Engineer: A phenylalanine on a helix stands out in this site on the DUF488 family protein from Streptomyces morookaense. The binder is a nanobody, and numbering is sequential along each chain.

The target sequence is MRTRPFRLRIGRRRTHQQPEEATVAQGQQVRARRVYEDPERGDGTRVLVDRIWPRGLSKEKAALDEWCKAVAPSTALRRWYGHDPEKFAEFGRRYRAELRDAEHTEALRHLRELAGKRTLTLLTSTRECEISAAAVLTDILGD

The starting nanobody is QVQLQESGGGLVQPGGSLRLSCAASGTTLSKFLVGWYRQAPGKERELVASILTPRATLYAESVEGRFTISRDNVKNTLYLQMNSLKPEDTAMYYCRDYFYDSWGQGTQVTVSS

Predicted complex (target, then binder):
Amino acid sequence: MRTRPFRLRIGRRRTHQQPEEATVAQGQQVRARRVYEDPERGDGTRVLVDRIWPRGLSKEKAALDEWCKAVAPSTALRRWYGHDPEKFAEFGRRYRAELRDAEHTEALRHLRELAGKRTLTLLTSTRECEISAAAVLTDILGD
Amino acid sequence: QVQLQESGGGLVQPGGSLRLSCAASGTTLSKFLVGWYRQAPGKERELVASILTPRATLYAESVEGRFTISRDNVKNTLYLQMNSLKPEDTAMYYCRDYFYDSWGQGTQVTVSS
């Protein structure tokens, strides 16, 4: 039987310290949400970044603007990671390396363009969104 | 290559506090995918705490609530605030930066009466 000797802590976003919404600039924020949560009016552009369509989800309920499979981690990397918090740091390093190949570079450039126009919400079926591939992407695109 | 340098170790009584620091030379220490490991004599090196993303941190259960990992974005320094220290916390503490695949040389923490 495996035990979990670690505690994952997720900080809250500090909204009162954030710039006000685009009173000056068009670009907003990039954030990650679970695709199974109900769409919110503030989601802006909704892009699924999983390689495989989420189980049990209809297109109507997903309410996606786009499905960007090309940006997702390789199947091998996803399987190795298994969403193990102890592996997330190494996953992030390997995924960033994958994002430098030609296919991922084009997908990433496209996401940057979307993020420049309005809020970009990256969607994933992953239960722990904060240690997902989408979380890595929000960090990269927020630079 | 990137060199990491830890500091702030020392001898402290049980219940005491220490703050460890880690900085990089040759480049800027990564903002996340960084962490602290420790190795006690005769034991394997183990993860203590890490910053995984801007909002996600990971702590070993043995230190949760007593230790706090943080990063100063002006000084580009990683910290480990260690409170309520116990003899079991005695170890060599190492800084880790996954992005550069780099380790520090370590700083000794000894908790004894």
């Amino acid at each position: 039987m495996r035990t979990r000797p670690f505690r994952l802590r997720i900080g809250r976003r500090r909204t009162h310290q954030q710039p006000e919404e685009a009173t000056v600039a068009q670009g907003q924020q990039v954030r990650a949400r679970r695709v199974y949560e109900d769409p919110e009016r503030g989601d802006g552009t909704r892009v699924l970044v999983d390689r495989i369509w989420p189980r049990g989800l209809s297109k109507e309920k997903a309410a996606l603007d786009e499905w960007c499979k090309a940006v997702a981690p390789s199947t091998a990397l996803r399987r190795w990671y298994g969403h193990d918090p102890e592996k997330f740091a190494e996953f992030g390093r390997r995924y960033r390396a994958e994002l430098r190949d030609a296919e991922h570079t084009e997908a990433l450039r496209h996401l940057r363009e979307l993020a420049g126009k309005r809020t970009l919400t990256l969607l994933t079926s992953t239960r722990e969104c904060e240690i997902s591939a989408a979380a890595v992407l929000t960090d990269i695109l927020g630079d | 290559q990137v060199q990491l340098q830890e500091s702030g170790g020392g001898l402290v009584q049980p219940g005491g506090s220490l703050r460890l620091s880690c900085a990089a030379s040759g480049t800027t220490l990564s903002k996340f995918l960084v962490g602290w490991y420790r190795q006690a004599p005769g034991k394997e090196r183990e993860l203590v705490a890490s910053i995984l993303t801007p909002r996600a941190t990971l702590y070993a259960e043995s230190v949760e609530g007593r230790f706090t990992i943080s990063r100063d974005n002006v000084k580009n320094t990683l910290y480990l605030q260690m409170n309520s220290l116990k003899p079991e916390d005695t170890a060599m503490y190492y800084c880790r930066d996954y992005f550069y695949d780099s380790w520090g040389q370590g700083t000794q923490v000894t908790v004894s009466s």

Analyst: Every structure and binding effect here is predicted, and none is measured. That residue is target Phe88, which meets binder Leu52 and Thr53 in CDR2. Further along, CDR2 pairs its backbone with a target strand at Arg7 and Arg9.

Engineer: In the first round, how does alanine 56 to tryptophan alter the interaction?

Analyst: The predicted interaction is diminished. Binder Ala56 only grazes target Leu8, Arg9, Ile10 and Glu130, and the mutant has no reliable pose. Tryptophan is probably too bulky to fit beside the strand.

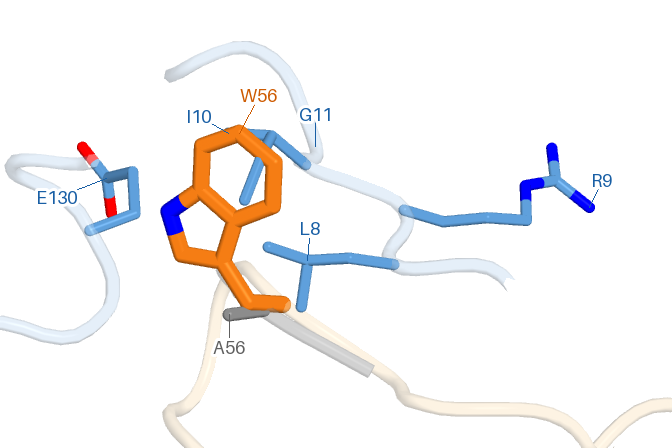
Alanine 56 to tryptophan is overlaid on the parent pose near target Leu8, Arg9, Ile10 and Glu130, with the old side chain gray, the new orange and target residues blue. Only one of the repeated predictions is pictured each time, with dashes for its possible hydrogen bonds; the description keeps to bonds found in a majority of the models.

Engineer: Would threonine 57 to proline raise or lower binding relative to the parent sequence?

Analyst: Lower it, the prediction says. Binder Thr57 makes a backbone hydrogen bond with target Arg9, and the mutant cannot be placed with confidence. Proline lacks an amide hydrogen and constrains the backbone, which plausibly spoils strand pairing.

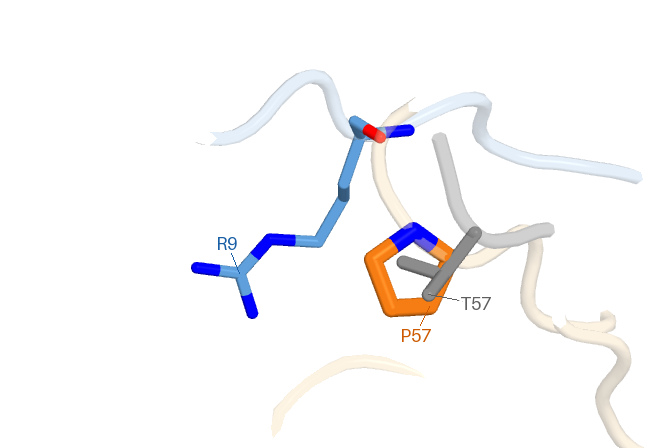
Threonine 57 to proline is overlaid on the parent pose beside target Arg9.

Engineer: Summarise the consequence of leucine 33 to phenylalanine with threonine 53 to asparagine.

Analyst: Roughly unaltered predicted binding, so neither is kept. Binder Leu33 in CDR1 rests on target Ala89, and binder Thr53 on target Phe88. The mutant's pose is uncertain, so this is weak evidence that either change fits.

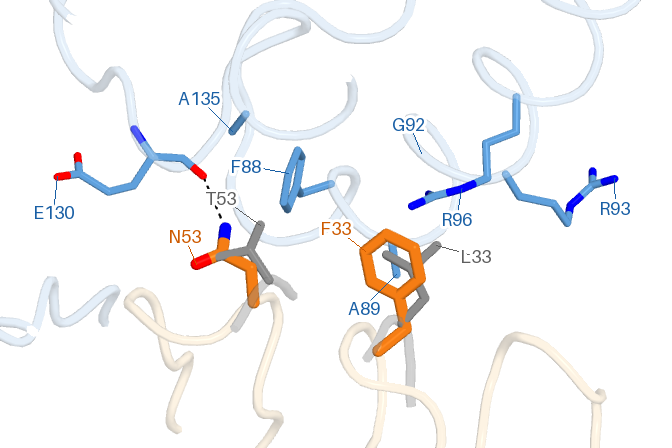
Leucine 33 to phenylalanine and threonine 53 to asparagine appear with target Phe88, Ala89 and Glu130.

Engineer: Is leucine 33 to glycine with leucine 58 to phenylalanine bad news?

Analyst: Yes, modelled binding suffers, and no dependable pose emerges. Binder Leu58 in CDR2 nestles against target Phe6, Leu8 and Pro85. Phenylalanine might crowd that patch, or glycine might forfeit the packing on target Ala89, but the effects cannot be separated.

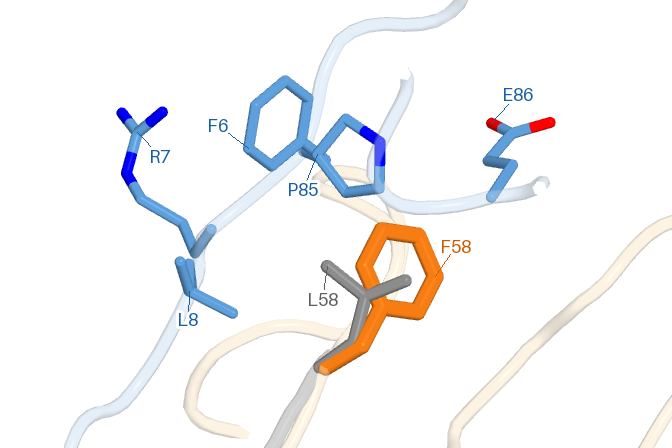
Leucine 58 to phenylalanine appears with target Phe6, Leu8 and Pro85.

Engineer: After arginine 55 to methionine with tyrosine 98 to leucine, does binding go down?

Analyst: Yes, it is predicted to fall. Binder Arg55 in CDR2 forms a salt bridge with target Glu130, while Tyr98 in CDR3 lies against target Ala89 and Glu90. Losing either the charge or the ring could matter, and the mutant's placement is unresolved.

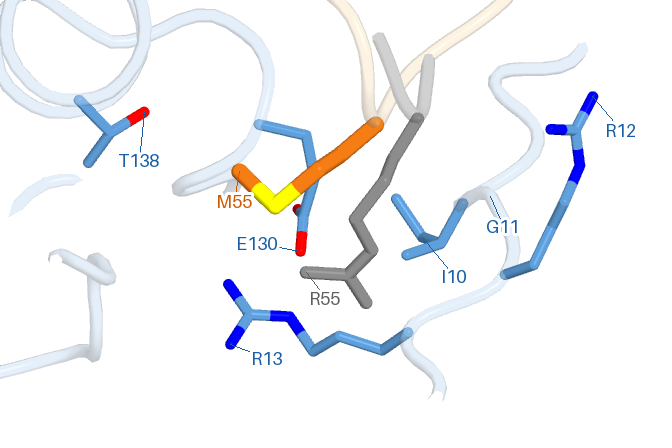
Arginine 55 to methionine appears with target Gly11, Arg13 and Glu130.

Engineer: How does threonine 53 to serine alter the interaction?

Analyst: The predicted interaction is greatly enhanced, and this becomes the parent sequence. Where threonine leans on target Phe88, serine hydrogen-bonds to both the backbone and side chain of target Glu130. Binder Leu33, Leu52 and Arg55 also gain packing on target Phe88, Ile131 and Gly11, respectively. Shedding a methyl group may let the hydroxyl and its loop settle closer.

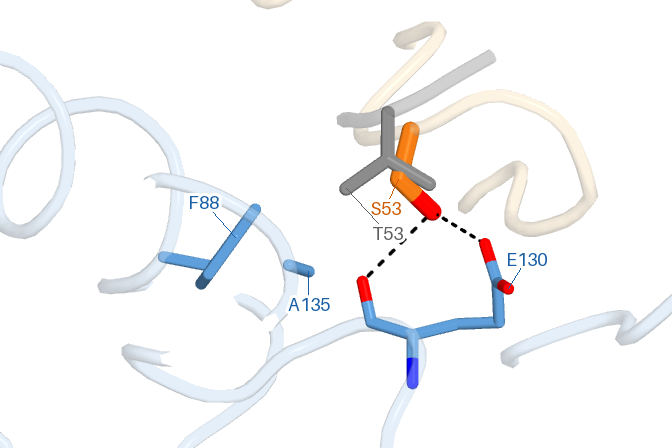
Threonine 53 to serine appears with target Phe88, Glu130 and Ala135.

Engineer: Would proline 54 to arginine raise or lower binding?

Analyst: It is expected to raise it, and the mutation is kept. Proline at this CDR2 position scarcely reaches target Glu130, whereas arginine hydrogen-bonds to the backbone of target Val30. That bond, the positive charge or a freer loop could each contribute.

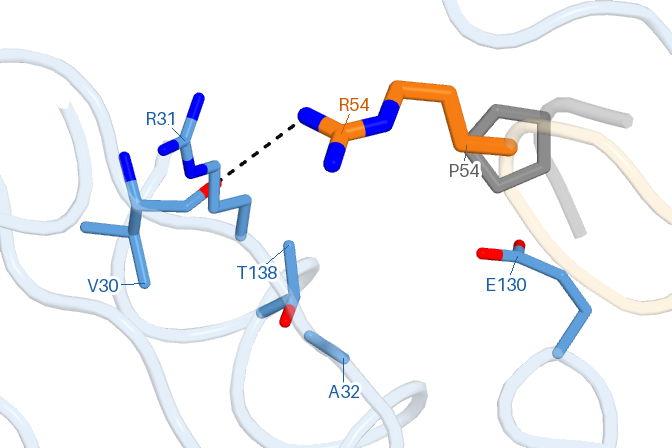
Proline 54 to arginine appears with target Val30 and Glu130.

Engineer: Summarise the round with leucine 58 to glutamine.

Analyst: Sharply reduced predicted binding, with no trustworthy pose. Binder Leu58 sits against target Phe6, Leu8, Pro85 and Glu86. This patch is mostly hydrophobic, so a polar amide probably gives up its water there for little return.

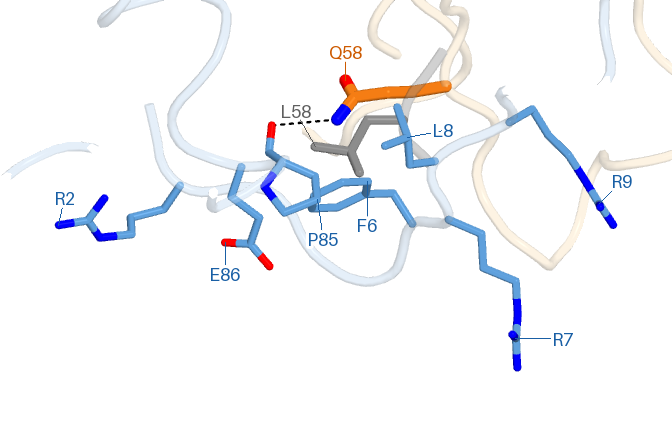
Leucine 58 to glutamine appears with target Phe6, Leu8, Pro85 and Glu86.

Engineer: Is phenylalanine 99 to leucine bad news?

Analyst: No, predicted binding rises greatly, and Leu99 joins the parent sequence. At this CDR3 position, both side chains press against Arg96 on a target helix. The contacts do not explain the gain, though a smaller residue may fit more easily.

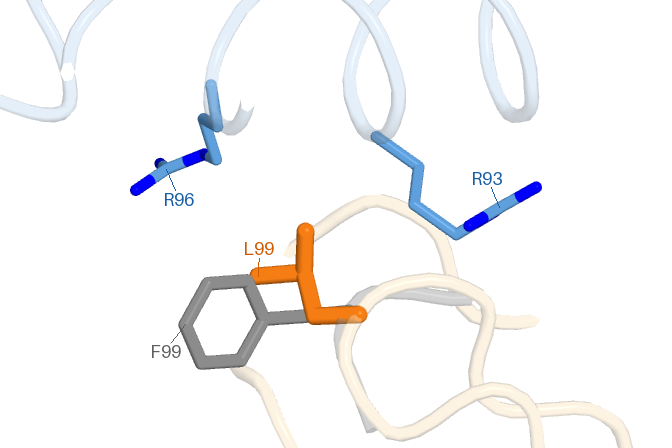
Phenylalanine 99 to leucine appears with target Arg93 and Arg96.

Engineer: After tyrosine 98 to phenylalanine, does binding go down?

Analyst: No, it stays about level in the prediction, and the parent sequence keeps tyrosine. Either ring covers target Ala89 and Glu90, suggesting that the hydroxyl adds little.

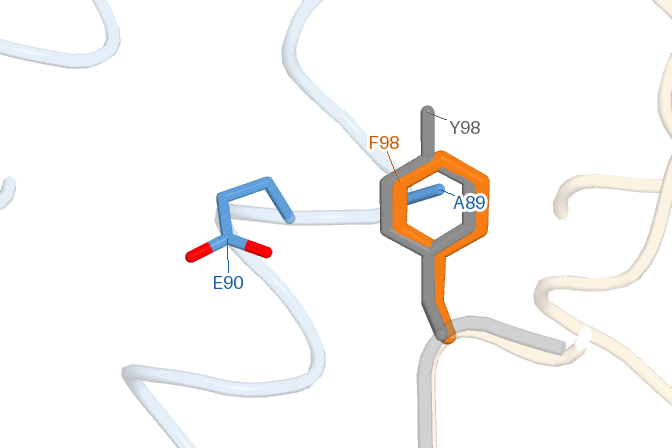
Tyrosine 98 to phenylalanine appears with target Ala89 and Glu90.

Engineer: How does threonine 57 to asparagine alter the interaction?

Analyst: It leaves the modelled interaction essentially unaltered and is not adopted. The backbone bond to target Arg9 persists. Taken with the proline result, this suggests that the main chain matters most here.

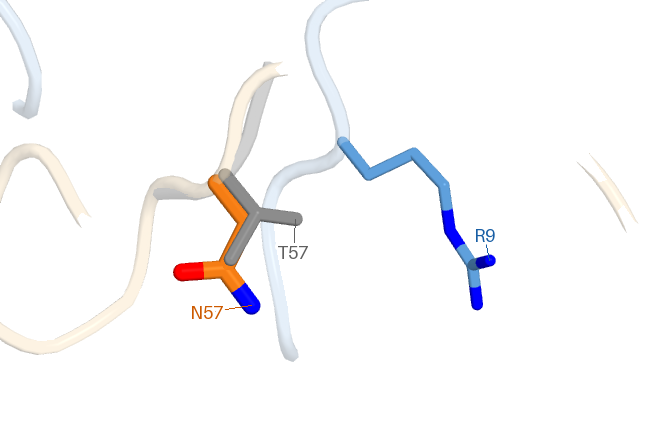
Threonine 57 to asparagine appears with target Arg9.

Engineer: Would leucine 52 to tryptophan with serine 53 to asparagine raise or lower binding?

Analyst: Lower it severely, by prediction. The parent sequence has Leu52 against target Phe88 and Ser53 bonded to target Glu130, while the mutant finds no convincing pose. The larger side chains may overfill this region, but neither can be blamed alone.

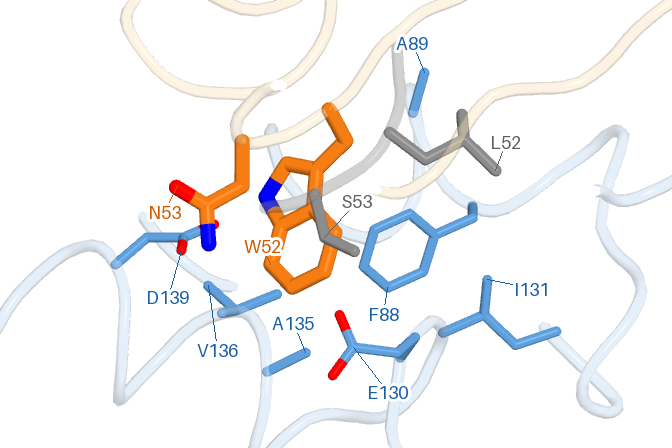
Leucine 52 to tryptophan and serine 53 to asparagine are overlaid on the parent pose near target Phe88, Glu130 and Ile131.

Engineer: Summarise the consequence of phenylalanine 32 to histidine.

Analyst: Much reduced computed binding. Binder Phe32 in CDR1 lies against Asp139 on a target helix. Histidine might seem a natural partner for an acid, yet the mutant's pose is uncertain. The larger, less polar ring may pack better or support the loop.

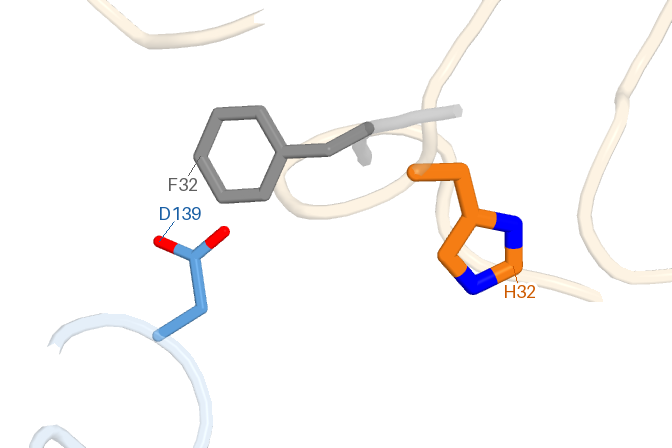
Phenylalanine 32 to histidine appears with target Asp139.

Engineer: Is leucine 52 to phenylalanine bad news?

Analyst: Yes, predicted binding suffers badly. The ring keeps the contact with target Phe88 and adds Leu8, Pro85 and Ile131. However, binder Ser53 loses its hydrogen bonds to target Glu130, as does the backbone of binder Arg55. The extra bulk seems to displace the loop, costing more than the new packing repays.

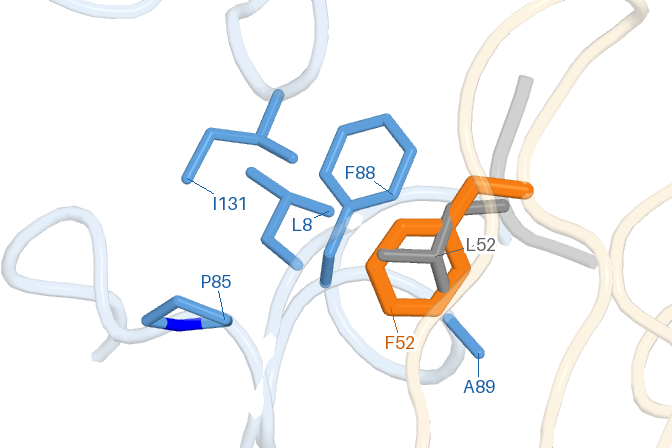
Leucine 52 to phenylalanine appears with target Leu8, Pro85, Phe88 and Ile131.

Engineer: After arginine 54 to lysine, does binding go down?

Analyst: No, it is expected to stay about level, and arginine remains. Lysine merely brushes target Glu130 and lacks the bond to target Val30. The earlier gain therefore more likely reflects removing proline or adding positive charge.

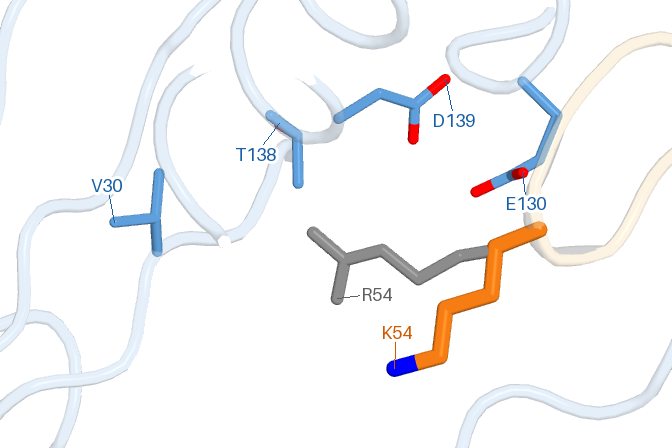
Arginine 54 to lysine appears with target Val30 and Glu130.

Engineer: How does tyrosine 98 to phenylalanine with leucine 99 to valine alter the interaction?

Analyst: The predicted interaction is enhanced, and both enter the parent sequence. Binder position 98 still meets target Ala89 and Glu90, and position 99 target Arg96. Binder Asp101 gains packing on target Arg93, although the binder's own Arg96 now brings a like charge near that residue. Since Phe98 alone is neutral, the smaller valine probably drives the gain, perhaps jointly with it.

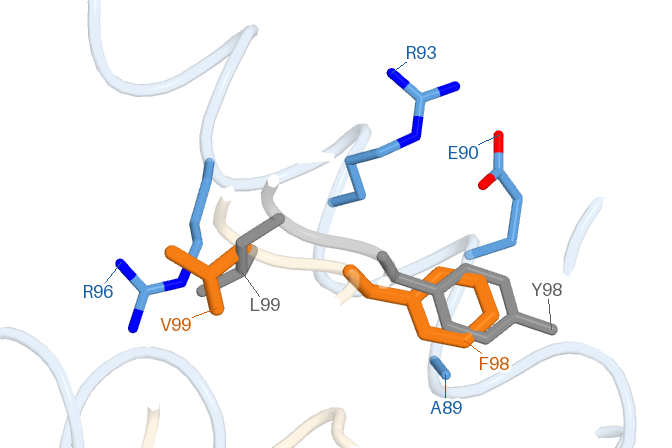
Tyrosine 98 to phenylalanine and leucine 99 to valine appear with target Ala89, Glu90, Arg93 and Arg96.

Engineer: Would aspartate 101 to asparagine raise or lower binding?

Analyst: Neither; predicted binding is about unchanged, so aspartate stays. Both residues at this CDR3 position rest against target Arg93, which suggests the negative charge is dispensable.

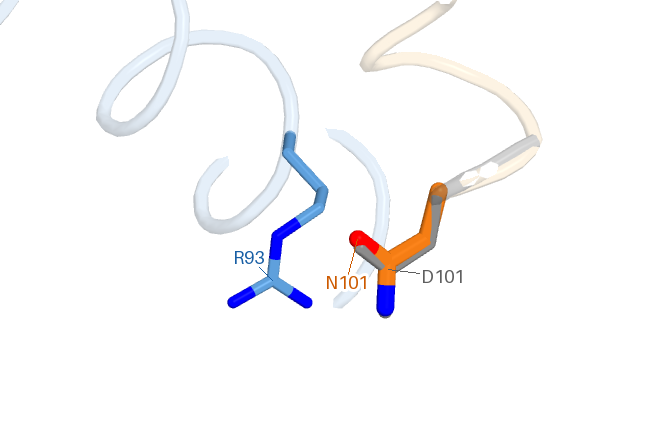
Aspartate 101 to asparagine appears with target Arg93.

Engineer: Which design is best overall?

Analyst: The one carrying Ser53, Arg54, Phe98 and Val99. It is predicted to bind far better than the start, with a confidently modelled interface.

Its sequence is QVQLQESGGGLVQPGGSLRLSCAASGTTLSKFLVGWYRQAPGKERELVASILSRRATLYAESVEGRFTISRDNVKNTLYLQMNSLKPEDTAMYYCRDFVYDSWGQGTQVTVSS

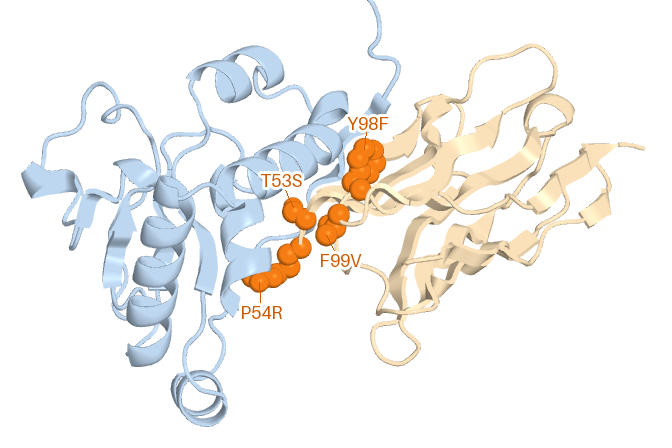
The whole final complex shows the target in pale blue and the binder in pale orange, with side chains that differ from the start as orange spheres.

Engineer: What does this target want from a binder?

Analyst: The predictions favor a CDR2 that pairs its backbone with target Arg7 and Arg9 and holds target Glu130 through a small hydroxyl at binder position 53, alongside a salt bridge from Arg55. They favor leucine at binder position 52 against target Phe88, and at 58 against target Phe6, Leu8 and Pro85. Either arginine or lysine suits binder position 54.

In the other loops, they prefer phenylalanine at 32 against target Asp139, accept tyrosine or phenylalanine at 98, and reward a compact aliphatic residue at 99 against target Arg96. They disfavor proline at binder position 57, large rings at 52 or 56, and polar replacements at 32 or 58. Extra packing appears to be a poor trade if it breaks the hydrogen bonds to target Glu130.